# A minibinder for a bacterial 4,5-dioxygenase

The target was a 4,5-dioxygenase from a Rhodospirillaceae bacterium, possibly just one domain of it.

Target sequence: MESIEKIKGWHAHVYFDEGECETREKAKALMVLAEDNLANAEVGDWRDSGSGPHPGPNFLVEFHWDAYSEIVPWLSLNRDGLSVLVHPMTGDAPSDHSTYAMWMGDKLDVHLDRFSGRHDKKFGL

Starting binder: SFAEMVSKETREKAKKVVLEVDELAKKKGLSEEEELKILLERTSKVFEEAGVKLPRSMRPNEDVDQEQLSTFEDDLKEVLHYEENQ

Predicted complex (target, then binder):
Amino acid sequence: MESIEKIKGWHAHVYFDEGECETREKAKALMVLAEDNLANAEVGDWRDSGSGPHPGPNFLVEFHWDAYSEIVPWLSLNRDGLSVLVHPMTGDAPSDHSTYAMWMGDKLDVHLDRFSGRHDKKFGL
Amino acid sequence: SFAEMVSKETREKAKKVVLEVDELAKKKGLSEEEELKILLERTSKVFEEAGVKLPRSMRPNEDVDQEQLSTFEDDLKEVLHYEENQ
């Protein structure tokens, strides 16, 4: 039996709480620090609320598999108590966000049903 | 926000695209994923032609994934229902 040898890309989502709060300020500081120190990541996509499968505000750190050993340990050390979801990009988004996912800090309830189909085909029109 | 940057005229064009793609999907028997990818491509073109900077969720690319599509759904719904004078 052979293992899956290679995952091309990875996402890390850094979560914080809604509104003006301490965790939001920590997330802002962490995003700046990541932008300054993680040359091999794309950092951004700041969201002030949950969107897609994500249950709350977050920002994204996107990186190639060959940057994994730089970025993941760095996030572990610098996250300042914020919850972080680290997941591969395998093409199976439900599994990527559940079975294959790794969490730093408190595990949040990812809305996996957002991958199984649209809830409103006409967008309320 | 992105919704704030979109004019009423552009919003109406995007609404028309949503309805057109819904009809296309029914006629062709498209899967939900196929329909969403077409919708993303066509609505992003409407917004780009209006000179509005696209959020990451609406960037057309060959490898649009389920996470991007789910975020796109949320972002599109928000812009379609945005009140112009807020």
């Amino acid at each position: 039996m052979e293992s899956i040898e290679k995952i091309k890309g990875w996402h890390a989502h850094v979560y914080f709480d809604e509104g003006e709060c301490e965790t939001r300020e920590k997330a802002k500081a962490l995003m700046v620090l990541a932008e300054d120190n993680l040359a091999n990541a794309e950092v951004g996509d700041w969201r002030d609320s949950g969107s897609g499968p994500h249950p709350g505000p977050n920002f994204l750190v996107e990186f190639h598999w060959d940057a994994y050993s730089e970025i993941v340990p760095w996030l572990s050390l610098n996250r300042d108590g914020l919850s972080v979801l680290v997941h591969p990009m395998t093409g199976d988004a439900p599994s990527d966000h559940s079975t294959y996912a790794m969490w730093m800090g408190d595990k949040l309830d990812v809305h996996l049903d957002r991958f199984s189909g649209r809830h409103d085909k006409k967008f309320g029109l | 926000s992105f919704a704030e940057m979109v004019s009423k005229e552009t919003r109406e064009k995007a609404k028309k695209v949503v309805l057109e793609v819904d009809e296309l999907a029914k006629k062709k028997g498209l899967s939900e994923e196929e329909e969403l990818k077409i919708l993303l491509e066509r609505t992003s073109k409407v917004f780009e032609e209006a000179g509005v900077k696209l959020p990451r969720s609406m960037r057309p690319n060959e490898d649009v994934d389920q996470e991007q599509l789910s975020t796109f759904e949320d972002d599109l719904k928000e812009v379609l229902h945005y009140e112009e004078n807020q």

Every structure and binding outcome here was predicted by computation, and none came from an assay.

## Helix 2 and the target's basic tail

The first candidate put arginine in place of the binder's Glu32 and lysine in place of Glu35. It was predicted to bind less readily than the reference, meaning the best design so far, here the starting binder. Glu35 had formed salt bridges with the target's Arg118 and Lys121, whereas Lys35 brought a like charge near Arg118. Arg32 still touched the target's Gly117. Adding positive charge opposite a basic stretch probably hurt, and the reference stayed.

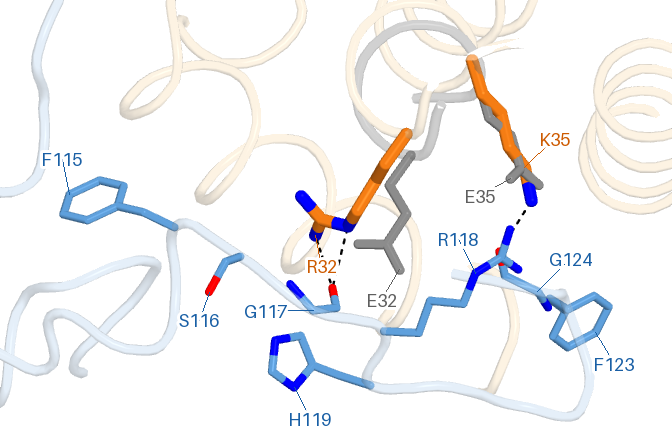
Arginine in place of Glu32 and lysine in place of Glu35 near the target's Gly117, Arg118 and Gly124, with old side chains gray, new ones orange and target residues blue. In every panel, a dashed line is a polar contact in that particular model; a bond that most other predictions lack is treated as absent in the text.

## Helix 3 and the preceding loop

What glutamine in place of Ser57 and methionine in place of Glu73 did was reduce predicted binding. Ser57 had only grazed the target's Arg47, but Glu73 had paired with its Arg118 and rested against Phe123. This candidate could not be placed reliably on the target, so its new contacts, and the cause of the decline, remained unknown.

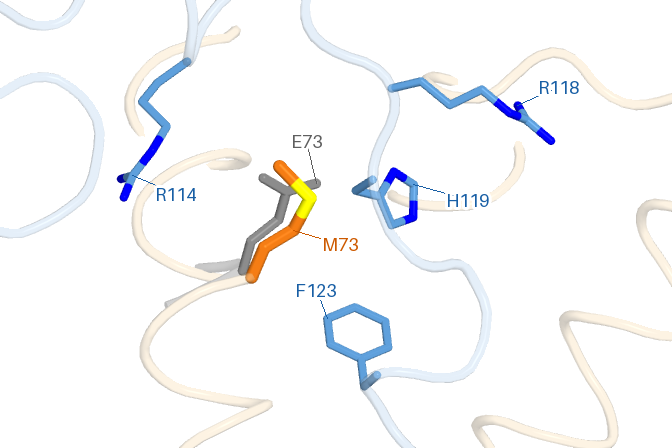
Methionine in place of Glu73, with the target's Arg114, Arg118, His119 and Phe123.

Next came valine in place of Ser70, a predicted improvement on the reference. Ser70 had offered only a backbone hydrogen bond to the target's Arg114. Valine kept that bond and added packing against the target's Gly52 and Phe115, suggesting that a small nonpolar side chain filled space serine had left empty. This candidate became the reference.

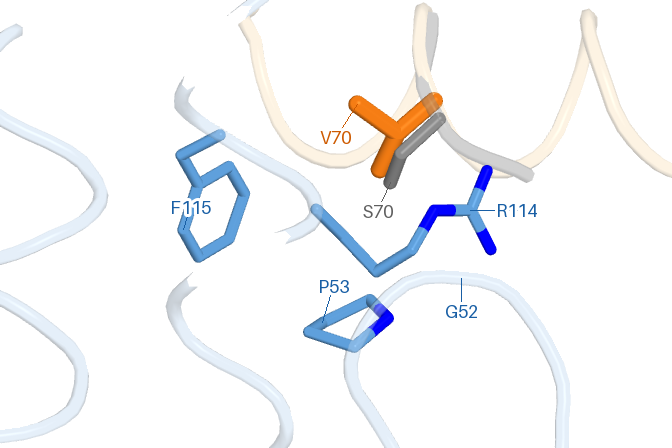
Valine in place of Ser70, with the target's Gly52, Pro53, Arg114 and Phe115.

With tyrosine in place of both Val70 and Thr71, the target was expected to be held far more weakly. Valine had fitted against the target's Gly52 and Phe115, while threonine had lain at the edge of its Ser51–Pro53 loop. No dependable bound arrangement emerged. The neighbouring rings may have crowded the site, and Val70 was kept.

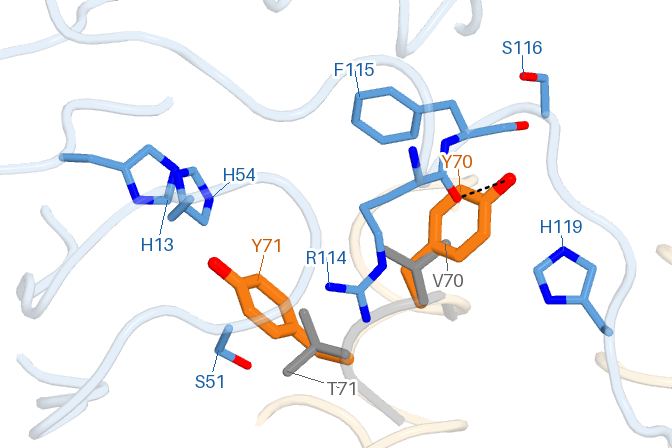
Tyrosine in place of both Val70 and Thr71, with the target's His13, Ser51, His54, Arg114 and Phe115.

Another candidate carried leucine in place of Arg56 and methionine in place of Leu80; in the model it bound much less readily. Leu56 still lay against the target's Asp45 and Leu60 but could not reproduce arginine's salt bridge to Glu62. Met80 kept touching the target's Phe123 and also reached Leu125. The missing charge was the likelier culprit, although neither swap was tried alone.

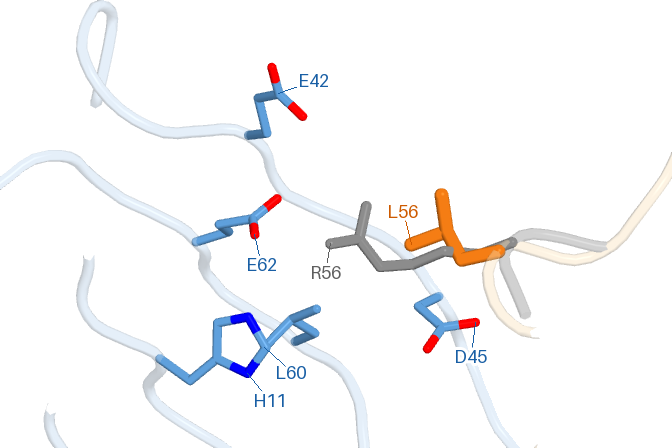
Leucine in place of Arg56, with the target's His11, Asp45, Leu60 and Glu62.

## Around the target's Phe123 and Leu125

The effect of valine in place of Leu80 and phenylalanine in place of His81 was to lower computed binding. The shorter valine touched the target's Leu125 instead of Phe123. Phe81 met both, but gave up histidine's hydrogen bond to the Phe123 backbone. The binder's Val18 and Asp22 also lost the target's Lys122. The new nonpolar contact apparently did not repay these losses.

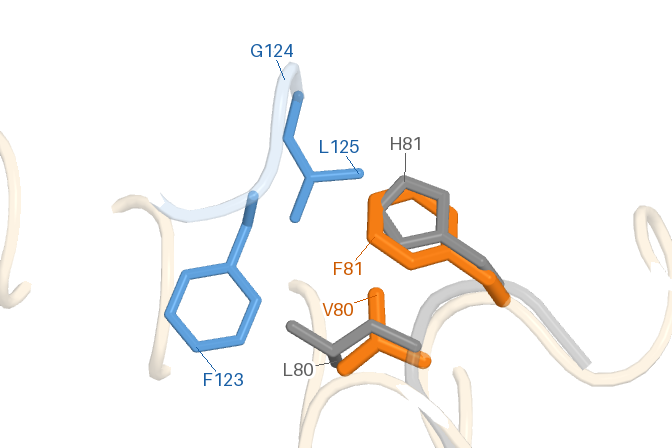
Valine in place of Leu80 and phenylalanine in place of His81, with the target's Phe123, Gly124 and Leu125.

Tryptophan in place of Leu36 came out about level with the reference in the prediction. Leucine had leaned on the target's Arg118, while the larger ring found no lasting partner. Elsewhere, the binder's Glu35 regained its salt bridge to the target's Lys121 and Glu32 lost some packing. Gains and losses may have cancelled, and Leu36 stayed.

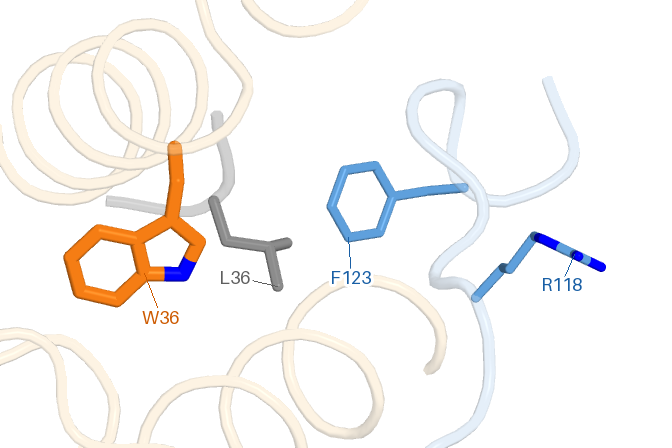
Tryptophan in place of Leu36, with the target's Arg118 and Phe123.

Had valine in place of Lys15 and tyrosine in place of Arg59 been adopted, the modelled hold on the target would have been about the same. Valine touched the target's Leu125 as lysine had. Tyr59 gave up arginine's salt bridge to the target's Glu42 and made no stable contact in return, which suggested that this bridge was dispensable. The reference was unchanged.

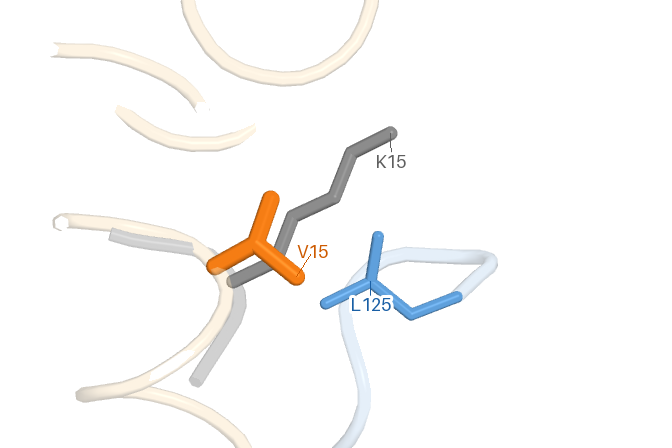
Valine in place of Lys15, with the target's Leu125.

With aspartate in place of Leu19 and tyrosine in place of Thr71, the binder was predicted to bind less readily. Aspartate abandoned leucine's contact with the target's Leu125. Tyr71, however, lay along the target's Ser51–His54 loop and hydrogen-bonded to His54, so a ring could fit there when position 70 was valine. Putting a charge at a nonpolar contact may have outweighed that gain, or the ring may have carried a cost of its own.

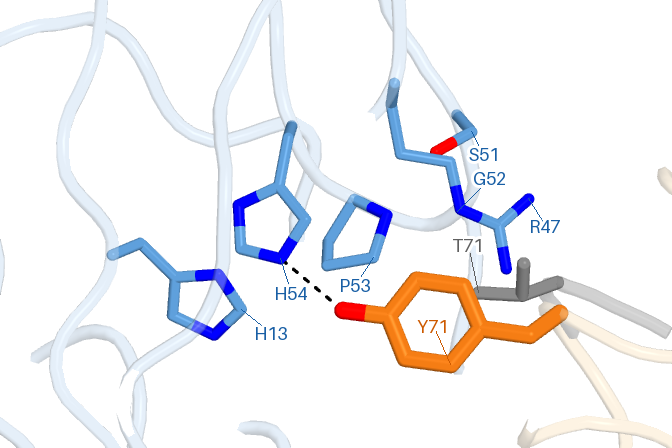
Tyrosine in place of Thr71, with the target's Ser51, Gly52, Pro53 and His54.

## Along the target's His119 to Leu125

What tyrosine in place of Glu73 and methionine in place of Leu76 did was boost predicted binding. Glu73 had been paired with the target's Arg114 and lying against Arg118 and Phe123. Tyrosine traded the salt bridge for packing with His119, Lys121 and Phe123, while Met76 touched Phe123 as leucine had. The binder's Glu32, Glu35 and Leu39 also settled against the target's Lys121. The ring plausibly gave this tail a broad surface to rest on, though the credit belonged to the pair. Both swaps entered the reference.

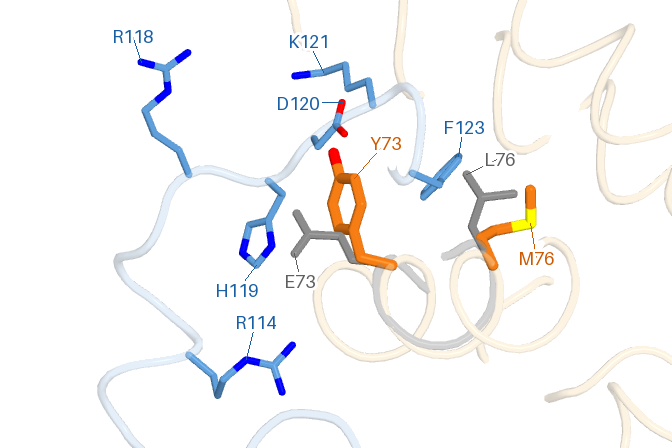
Tyrosine in place of Glu73 and methionine in place of Leu76, with the target's Arg114, His119, Lys121 and Phe123.

Isoleucine in place of Val18, together with phenylalanine in place of Leu19, was a predicted step back from the new reference. Ile18 kept valine's contacts with the target's Lys122, Phe123 and Leu125, and Phe19 pressed on Lys122 and Leu125, which leucine had by then only brushed. The binder's Leu39 lost the target's Lys121, but the contacts offered no clear explanation.

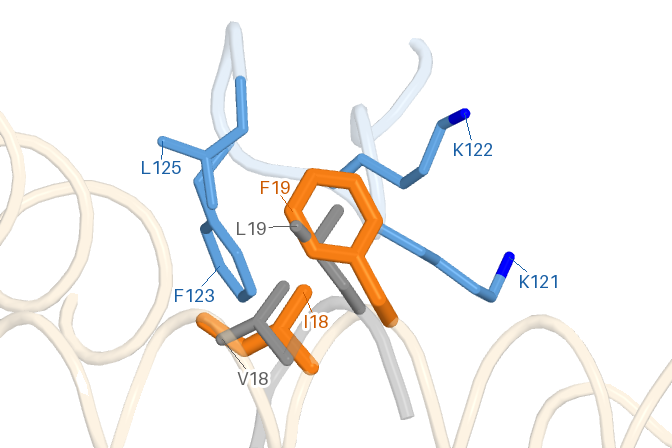
Isoleucine in place of Val18 and phenylalanine in place of Leu19, with the target's Lys122, Phe123 and Leu125.

With lysine in place of Glu35, this time alone, the target was expected to be held far more weakly. Both side chains lay against the target's Lys121, so the direct contact looked similar, though the binder's Leu39 and Phe72 lost packing. Charge offered the simplest reading: both candidates with Lys35 had replaced an acid facing a lysine- and arginine-rich tail, and both had fared worse.

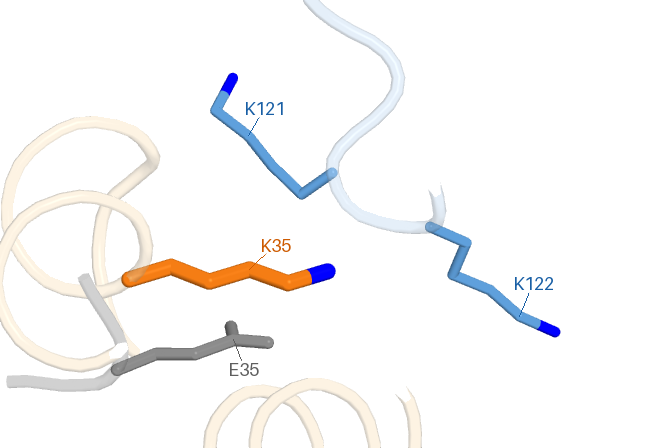
Lysine in place of Glu35, with the target's Lys121 and Lys122.

## Helix 3 and its flanking contacts

The next candidate had isoleucine in place of Thr71 and glutamine in place of Glu78, and it bound more readily in the model. Isoleucine packed against the target's Ser51, which threonine had hardly reached. Neither side chain at position 78 made lasting contact. Farther off, the binder's Glu32 gained hydrogen bonds to the target's His119. Closer packing may have helped, but so might the removal of a charge. Both swaps were carried forward.

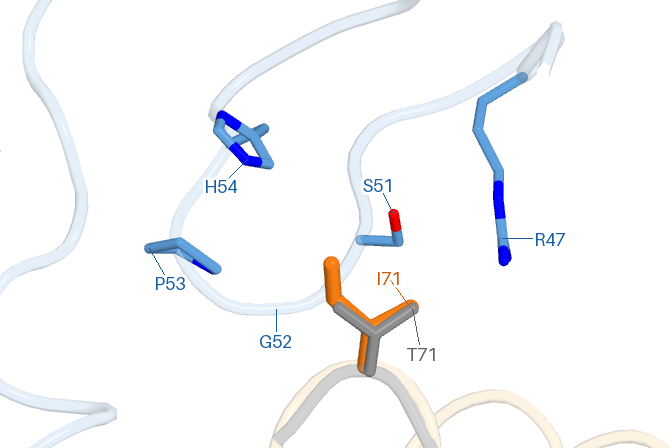
Isoleucine in place of Thr71, with the target's Arg47, Ser51, Gly52 and Pro53.

The effect of asparagine in place of Arg59 and tryptophan in place of Tyr73 was a large drop in computed binding. Asn59 lost the salt bridge to the target's Glu42, a loss tolerated earlier. Trp73 covered the target's His119, Asp120, Lys121 and Phe123 but lacked tyrosine's hydrogen bond to the Asp120 backbone, and the binder's Glu32 lost its bonds to His119. The bulkier ring may have disturbed this polar network.

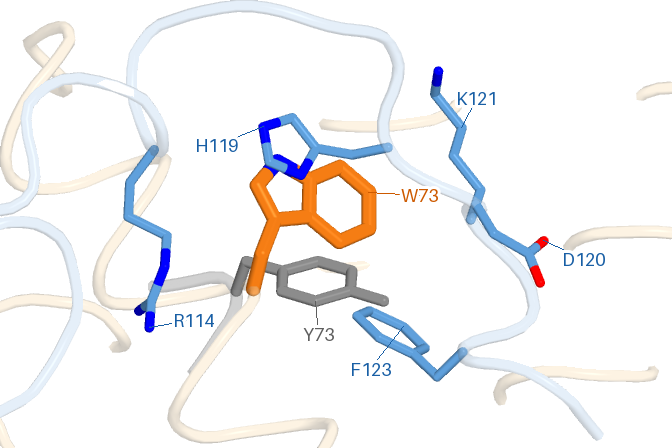
Tryptophan in place of Tyr73, with the target's His119, Asp120, Lys121 and Phe123.

Glutamine in place of Glu32, again with asparagine in place of Arg59, was a predicted regression from the reference. Glu32 had hydrogen-bonded to the target's His119 and formed a salt bridge with Lys121; neutral glutamine merely skimmed Lys121. Asn59 again made no stable contact. The result fitted a preference for an acid at position 32, though the shared asparagine could have contributed to both declines.

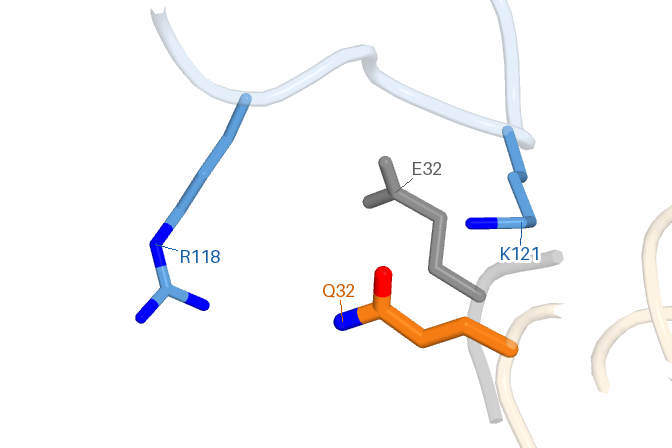
Glutamine in place of Glu32, with the target's Arg118 and Lys121 and the old binder laid onto the new pose.

With phenylalanine in place of Lys15 and tyrosine in place of Gln66, the predicted hold on the target was far weaker. Lys15 had touched the target's Leu125, while Gln66 had nestled against its Ala93 and Phe115 and hydrogen-bonded to the Phe115 backbone. The model gave no trustworthy placement for this candidate. Either ring might have been too bulky for its site.

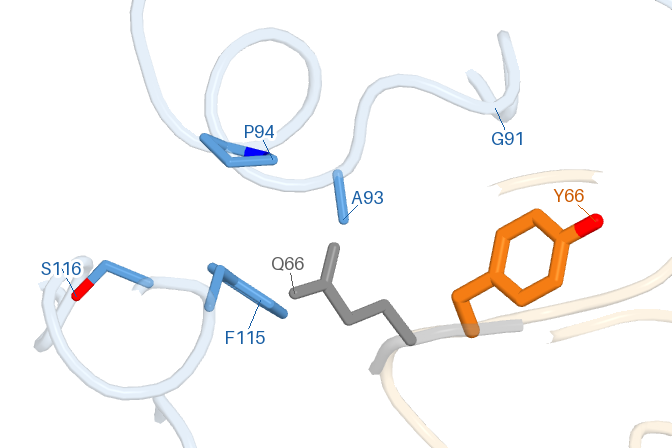
Tyrosine in place of Gln66, with the target's Ala93, Pro94 and Phe115.

Given tyrosine in place of Arg56 and isoleucine in place of Val70, the binder was predicted to bind less readily. Tyr56 packed against the target's His11, Asp45, Leu60 and Glu62, but lost arginine's salt bridge to Glu62 and hydrogen bond to His11. Ile70 reached beyond the target's Gly52 to Pro53, Arg114, Phe115 and His119. As with Leu56, packing seemed a poor substitute for the positive charge, though isoleucine might also have crowded its site.

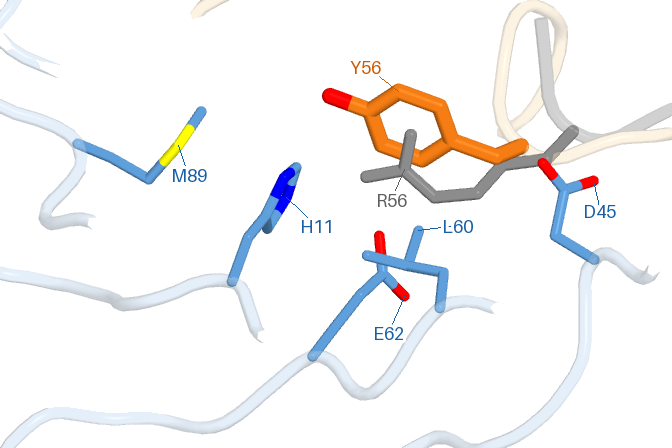
Tyrosine in place of Arg56, with the target's His11, Asp45, Leu60 and Glu62.

## The whole interface

The best design was the reference carrying Val70, Ile71, Tyr73, Met76 and Gln78. It was predicted to bind far better than the starting binder, with a confidently modelled interface.

Final binder: SFAEMVSKETREKAKKVVLEVDELAKKKGLSEEEELKILLERTSKVFEEAGVKLPRSMRPNEDVDQEQLVIFYDDMKQVLHYEENQ

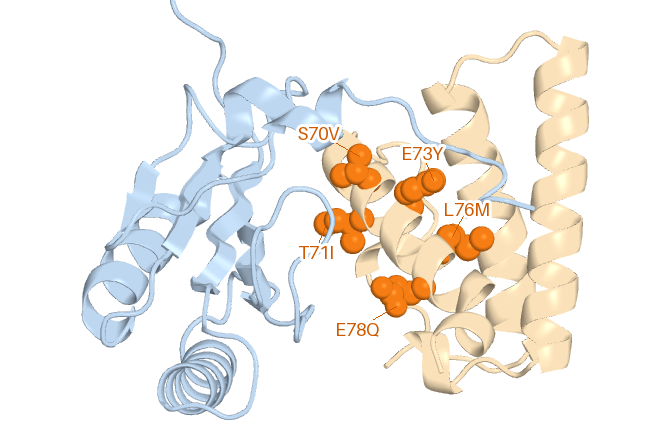
The final complex, with the target pale blue, the binder pale orange and side chains that differ from the start as orange spheres.

The predictions favored a binder whose helix 3 carried most of the interface. Its Glu67 hydrogen-bonded to the target's His11, His13, His54 and His97, and its Asp74 and Asp75 paired with the target's Arg114 and Arg47; none of these was swapped, so their importance rested on contacts alone. Nearby, the favored side chains were glutamine at 66 and branched nonpolar ones at 70 and 71, with valine at 70 the only gain shown by a single swap.

Along the target's tail, the models favored tyrosine at binder position 73, nonpolar side chains at 18, 39, 76 and 80 around the target's Phe123, and histidine at 81 to bond with its backbone. They also preferred acids at 32 and 35, facing the target's Lys121, and arginine at 56, facing its Glu62.

What the predictions disfavored was positive charge opposite the basic tail, loss of the charge at 56, and candidates with aromatic rings at 66 or 70 or tryptophan at 73, although those rings were never tried alone. Extra packing did not reliably help, especially when it came at the cost of a well-placed polar contact.